The starting design was an 83-residue minibinder, modelled against a winged helix-turn-helix transcriptional regulator from Gammaproteobacteria. Nothing described here was made or assayed; all structures and effects on binding are computed.

Target sequence: MKDIVFRNDKPENHSGYLLWQITNMRQKLLNNALKKIELTYPQFIIISGIQWLNTNTELVNQVKLIHFTKMDKSVVSSVLKSLEKRGLVIRQVDPLDTRAKTLQLSAEGLSQMKNALAIVKGIDDVFFDESKFDIQQFNSTIIELIKENSD

Starting binder: MTEEEIAADEEYLQRIAERYPEYGQKVLARLAELPPEERDRRRHLVVKILRFFEKVNGDDDEESREKLMKILAEVILERLDRQ

Here is the predicted structure of the unmutated complex.
Amino acid sequence: MKDIVFRNDKPENHSGYLLWQITNMRQKLLNNALKKIELTYPQFIIISGIQWLNTNTELVNQVKLIHFTKMDKSVVSSVLKSLEKRGLVIRQVDPLDTRAKTLQLSAEGLSQMKNALAIVKGIDDVFFDESKFDIQQFNSTIIELIKENSD
Amino acid sequence: MTEEEIAADEEYLQRIAERYPEYGQKVLARLAELPPEERDRRRHLVVKILRFFEKVNGDDDEESREKLMKILAEVILERLDRQ
Repeated sequence: MKDIVFRNDKPENHSGYLLWQITNMRQKLLNNALKKIELTYPQFIIISGIQWLNTNTELVNQVKLIHFTKMDKSVVSSVLKSLEKRGLVIRQVDPLDTRAKTLQLSAEGLSQMKNALAIVKGIDDVFFDESKFDIQQFNSTIIELIKENSD
Repeated sequence: MTEEEIAADEEYLQRIAERYPEYGQKVLARLAELPPEERDRRRHLVVKILRFFEKVNGDDDEESREKLMKILAEVILERLDRQ
């Protein structure tokens, strides 16, 4: 007799396990594709997050970036240091408040973000094919889950 | 899909294949190998991806566009084979 806890219980019945699986599958595809332009998926998330926030706010700092991306603080810090070293992200002191630091993309960082967006669209439009799946309902459910679990 | 949408997709991909002969033709060839009942749908998907590429990267220099088009075509072809 096998483990009675898991007998007749399918992995498909567990939303958390499904999320884990589909997230890992997508991230692997994105990392493999983004590697061709020398980016990792976390690096893409950070550079796109910086540009998105710069479009919608006057000041982008690391705190706002962490909140926006939902990424771990230490991971964001590590990825930012790497992106700065590569010259893709610029960190500047706010001239009106020398204790504050802002983030923006360099010209090279913006160029790399645009290249990454095209690649990500190539993956995601197939992965989330609206002609095969009800992606609108999927998004609606995910949005509600995010809202319910946001502080 | 309407016949007008299908014709527009075909015309667009023909222009892509002329602008990017090596990689655009590979994408066209793969789409032509798809079952007829799936071809219009998958062609439309590819058109949306490539229109986005042209919107964002179309003004890049020729070498940069060709390099990215090669990568994008490889991504598209790999994903189409998995479906």

The binder lay against a mostly helical site, using its third and fourth helices. On helix 3, L45, I49, F52 and V56 lined the target between K114 and D129, flanked by polar contacts from R41 and N57. On helix 4, L68, I71, V75 and R79 covered the target's N115, I119, I123 and V126, while I71 and E74 reached its K36.

## Candidate 1

The edit E10→A replaced a helix 1 glutamate that had no lasting contact with the target. Predicted binding was essentially unchanged. Alanine made no contact either, and the starting design remained the current lead.

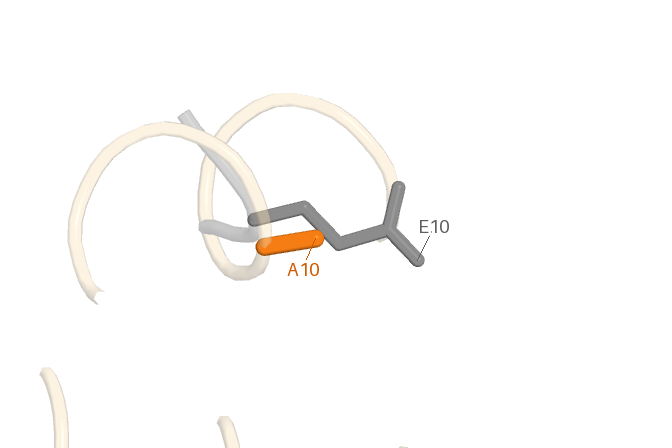
E10→A, with no target residue near enough to draw; close-ups show old side chains in gray, new ones in orange and target residues in blue. In every panel, a dashed line is a polar contact in that particular model; a bond that most other predictions lack is treated as absent in the text.

## Candidate 2

N57→L removed a helix 3 amide that hydrogen-bonded to the target's N115. The candidate ranked lower and could not be docked reliably. Leucine is similar in size but its side chain cannot hydrogen-bond, which probably mattered.

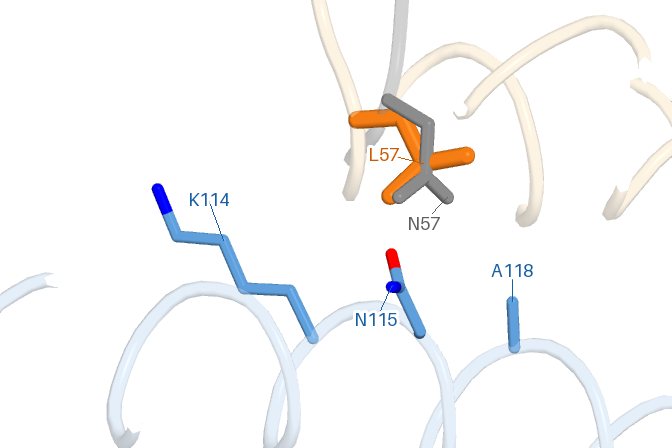
N57→L beside target K114, N115 and A118.

## Candidate 3

F52→L exchanged the helix 3 ring that rested on the target's L117, A118 and K121. This was predicted to diminish binding, and the complex became uncertain. A smaller, branched side chain may cover that patch less well than a flat ring.

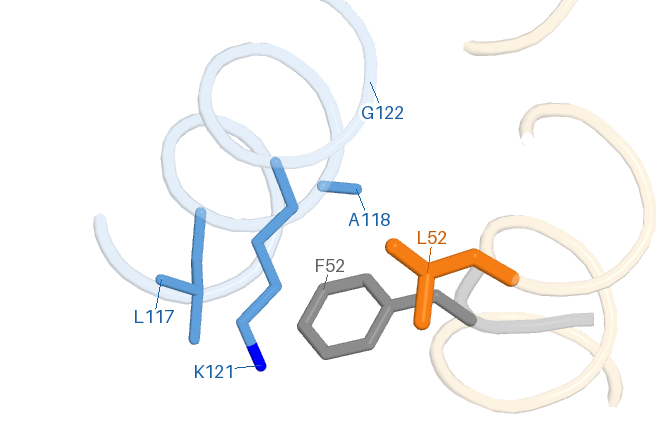
F52→L with target L117, A118, K121 and G122.

## Candidate 4

I49→V + F52→M altered both the ring and the isoleucine one turn away, which lay over the target's G122 and D125. The pair ranked lower, with no dependable binding mode. Glycine leaves a hollow that valine might underfill, and methionine lacks the ring's rigidity, but the effects could not be separated.

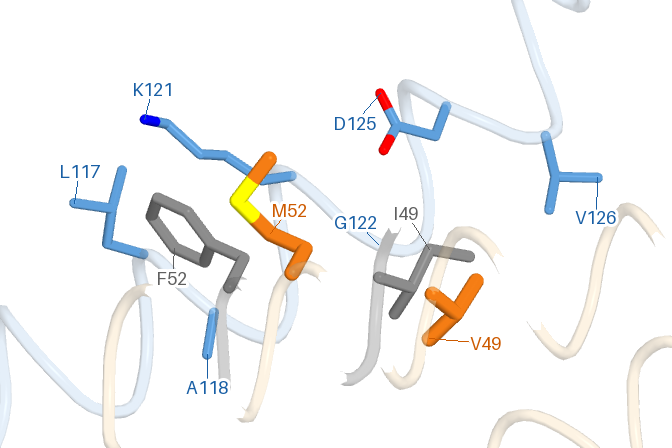
I49→V + F52→M along target residues including A118, K121, G122 and D125.

## Candidate 5

D60→E + E74→F changed a loop aspartate that grazed the target's N115 and a helix 4 glutamate salt-bridged to its K36. Together they were predicted to diminish binding, and the placement was unreliable. Loss of the charge pair was a plausible cause, though neither edit was isolated here.

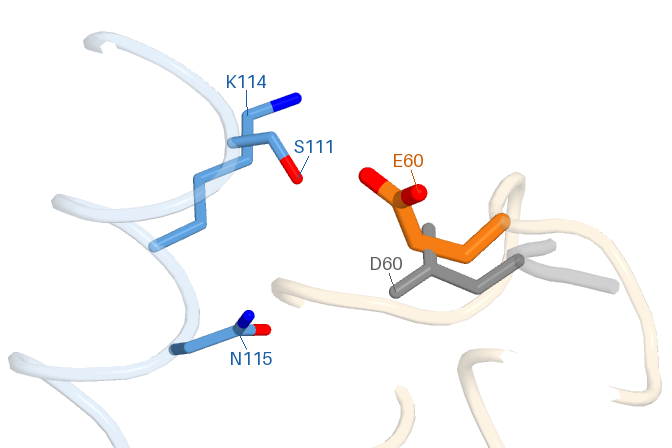
D60→E near target S111, K114 and N115.

## Candidate 6

I71→V trimmed a methyl group from a helix 4 residue in contact with the target's K36 and I119. The ranking hardly moved, and the edit was not retained. Valine kept both contacts and also met the target's I37, so either branched side chain apparently sufficed.

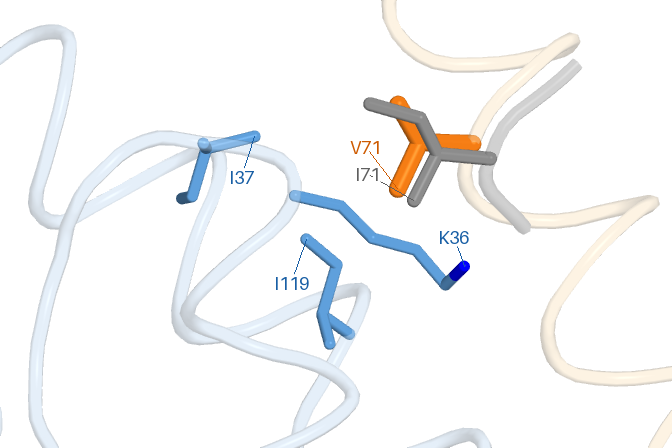
I71→V against target K36, I37 and I119.

## Candidate 7

R41→Q + F52→L combined the earlier ring replacement with removal of an arginine that salt-bridged the target's D129, hydrogen-bonded to S131 and leaned on K132. This candidate ranked below the current lead and had no convincing pose. Because F52→L had done the same alone, the cost of losing the arginine remained unknown.

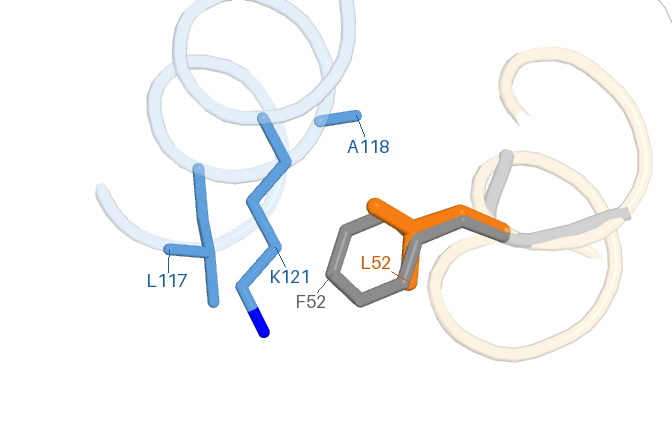
F52→L facing target L117, A118 and K121.

## Candidate 8

S64→T added a methyl group to a helix 4 serine with no persistent target contact. It was predicted to boost binding, and the candidate became the current lead.

Threonine only brushed the target's N115. Elsewhere, the binder's R42 replaced R41 as the salt-bridge partner of target D129, and its K48 settled against target D125, close to the like-charged K121. The methyl may have nudged the binder's seating, since its own contact explained little.

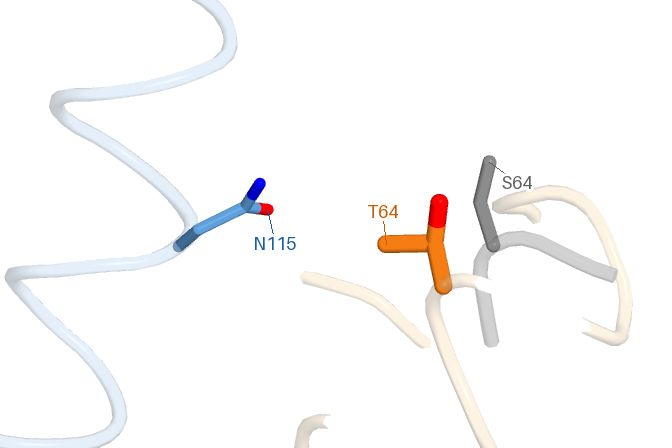
S64→T next to target N115.

## Candidate 9

L68→E + L72→E placed two acids on helix 4, where L68 sat against the target's N115 and I119, and L72 lightly touched A118, I119 and G122. The candidate ranked far lower, and no credible complex emerged. Burying carboxylates on a largely nonpolar surface would be costly, and might also have disturbed the binder's fold.

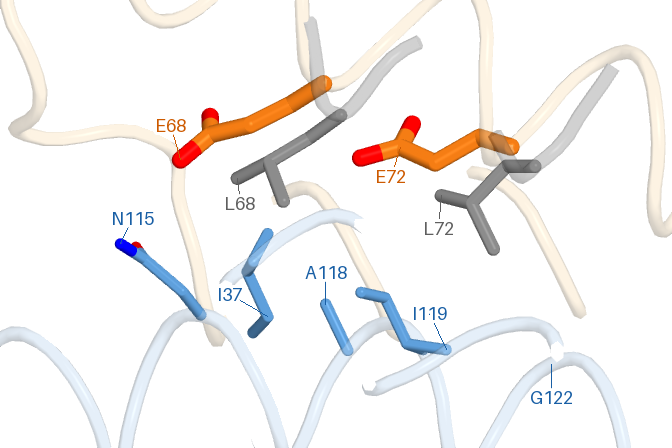
L68→E + L72→E laid onto the earlier design's pose, with target I37, N115, A118, I119 and G122.

## Candidate 10

F52→G stripped away the side chain covering the target's L117, A118 and K121. Binding was predicted to diminish. Glycine held no contact, and a new salt bridge from binder D60 to target K114 did not compensate. The exposed patch and glycine's poor helix propensity could both have contributed.

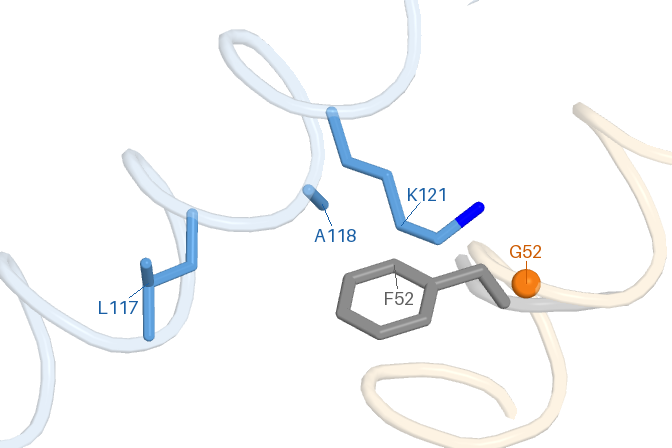
F52→G opposite target L117, A118 and K121.

## Candidate 11

E74→A removed the glutamate paired with the target's K36. It ranked lower than the current lead. Alanine did not engage the target, and the binder's R42 also lost its bridge to target D129. As with phenylalanine earlier, the result suggested that an acid was useful here.

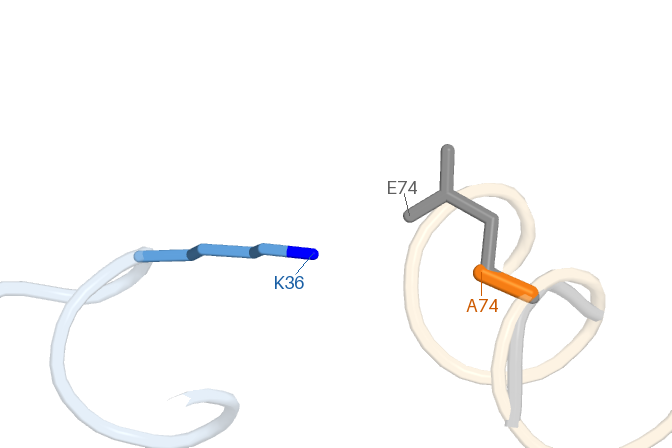
E74→A across from target K36.

## Candidate 12

K48→T replaced a helix 3 lysine that salt-bridged the target's D125 and E130 but also lay near its positive K121. The ranking stayed about level, so the current lead stood. Threonine merely skimmed D125; lost attraction and relieved repulsion may have cancelled.

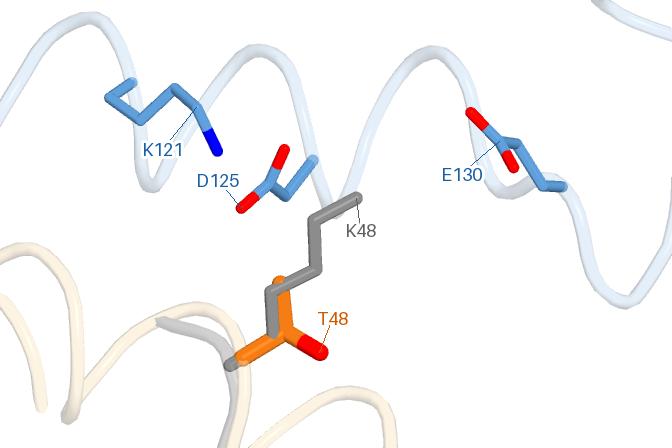
K48→T among target K121, D125 and E130.

## Candidate 13

I49→V + F52→W shortened the residue over the target's G122 and D125 and enlarged the ring on L117, A118 and K121. The combination was predicted to diminish binding. Tryptophan kept the ring's partners, but valine no longer reached D125, and the binder's L45 shifted from target D125 to D129. Either lost packing or an oversized ring could have been responsible.

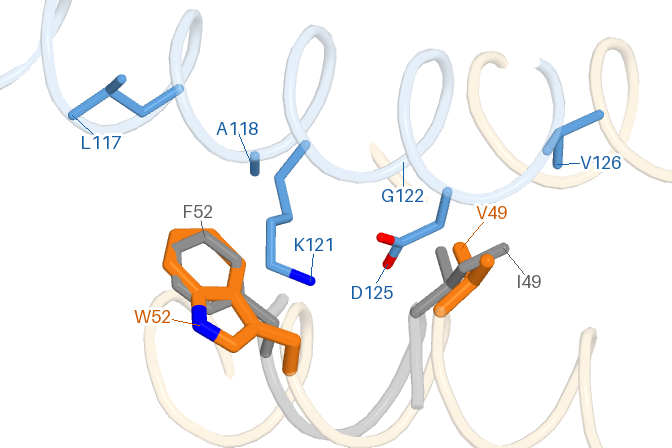
I49→V + F52→W with target residues including L117, A118, K121, G122 and D125.

## Candidate 14

L68→I + V75→I reshaped helix 4, where the leucine contacted the target's N115 and I119 and the valine contacted I123. This candidate ranked higher and took over as the current lead.

I68 retained only N115, whereas the larger I75 spanned the target's I123 and V126. The binder's D60 gained a salt bridge to target K114, and its K67 lost a hydrogen bond to the backbone of target K36. Broader nonpolar packing may have helped, but neither edit could be credited alone.

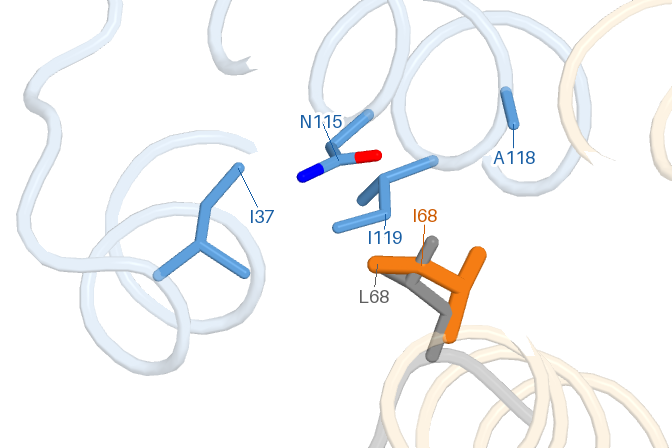
L68→I near target I37, N115, A118 and I119.

## Candidate 15

R79→P + Q83→N changed a helix 4 arginine, lying on the target's V126 near the like-charged K132, and the terminal glutamine that just reached K132. The edits were predicted to diminish binding sharply, and the pose was left in doubt. Proline lacks a backbone amide hydrogen and may have broken the helix, although it was not tried separately.

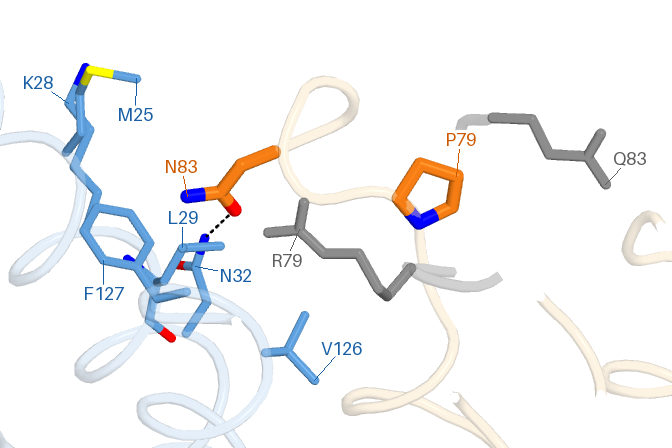
R79→P + Q83→N with target residues including K28, L29, V126 and F127.

## Candidate 16

D60→E, now alone, lengthened the loop acid that bridged to the target's K114. Predicted binding held steady, and the edit was not carried forward. Glutamate traded that bridge for a hydrogen bond to target S111. This tolerance pointed to E74→F as the likelier liability in candidate 5, albeit in a different background.

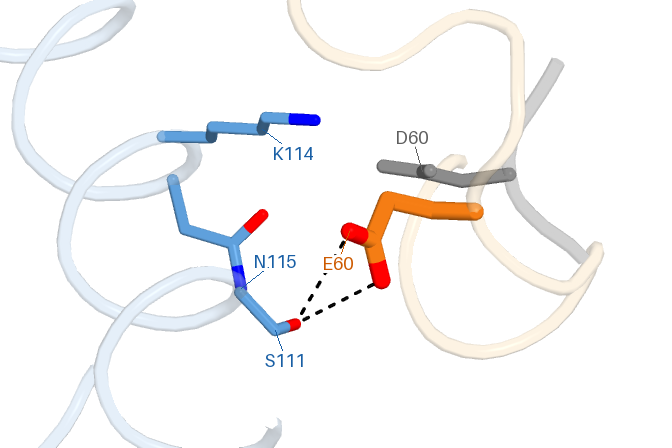
D60→E alongside target S111, K114 and N115.

## Candidate 17

R79→Y substituted an aromatic ring for the arginine on the target's V126 and near its K132. The edit was predicted to boost binding and gave a new current lead.

Tyrosine stayed on V126 and hydrogen-bonded to target D129. The binder's R41 reclaimed the D129 salt bridge from R42, and neither position 42 nor 79 still held a positive charge close to target K132. Tyrosine probably suited this mixed surface by offering a nonpolar face and a polar tip without the repulsion.

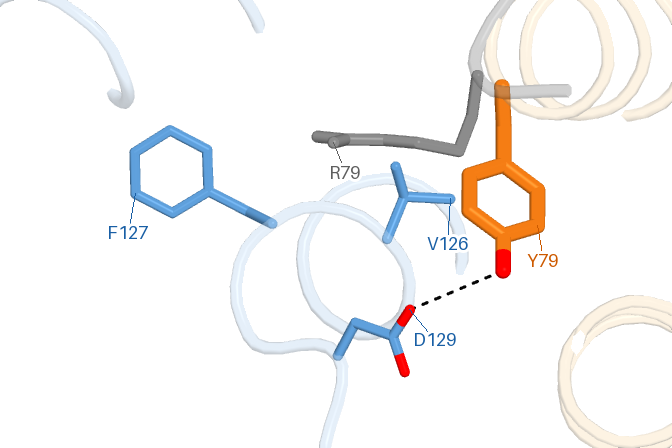
R79→Y beside target V126, F127 and D129.

## Candidate 18

V46→A shortened a helix 3 residue that had no regular contact with the target. The candidate ranked about even with the current lead and was not adopted. Alanine likewise stayed out of the interface.

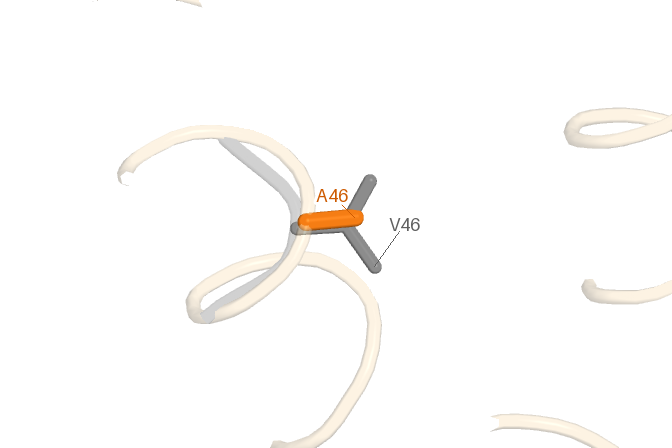
V46→A, with no target residue within drawing range.

## The final design and the target's preferences

The best design overall was candidate 17, carrying S64→T + L68→I + V75→I + R79→Y. It ranked far higher than the starting design, and its interface was predicted with confidence.

Final binder: MTEEEIAADEEYLQRIAERYPEYGQKVLARLAELPPEERDRRRHLVVKILRFFEKVNGDDDEETREKIMKILAEIILEYLDRQ

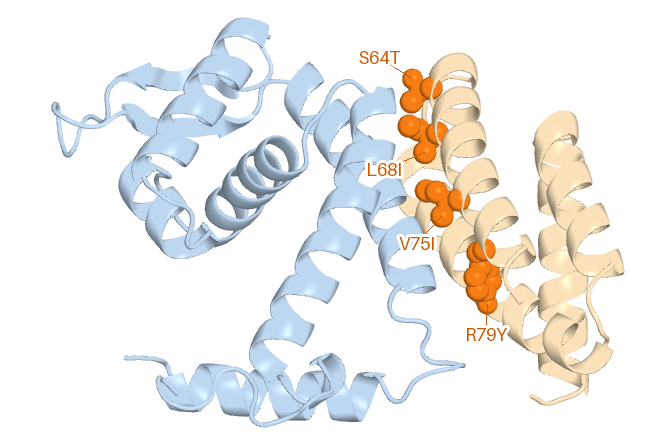
The final complex, with the target in pale blue, the binder in pale orange and side chains that differ from the start as orange spheres.

The predictions favored a nonpolar center built from two binder helices. On helix 3, phenylalanine at 52 covered the target's L117, A118 and K121, and every candidate replacing it ranked lower. Isoleucine at 49 lay over target G122, though its replacement was never tried alone. On helix 4, isoleucines at 68 and 75 were favored as a pair, against target N115 and I123, while position 71 accepted isoleucine or valine against target I119.

Around that center, the predictions favored matched polar partners: binder N57 for target N115, an acid at 74 for target K36, and tyrosine at 79 for target V126 and D129. The binder's R41 also paired with D129, but its contribution was not isolated. Threonine was preferred to serine at 64 for unclear reasons, and binder positions 10, 46, 48 and 60 tolerated the single edits tried.

The modelled results argued against shrinking the ring at 52, making 57 or 74 nonpolar, and placing acids together at 68 and 72. By inference, proline within helix 4 and positive charge beside the target's K132 were also best avoided.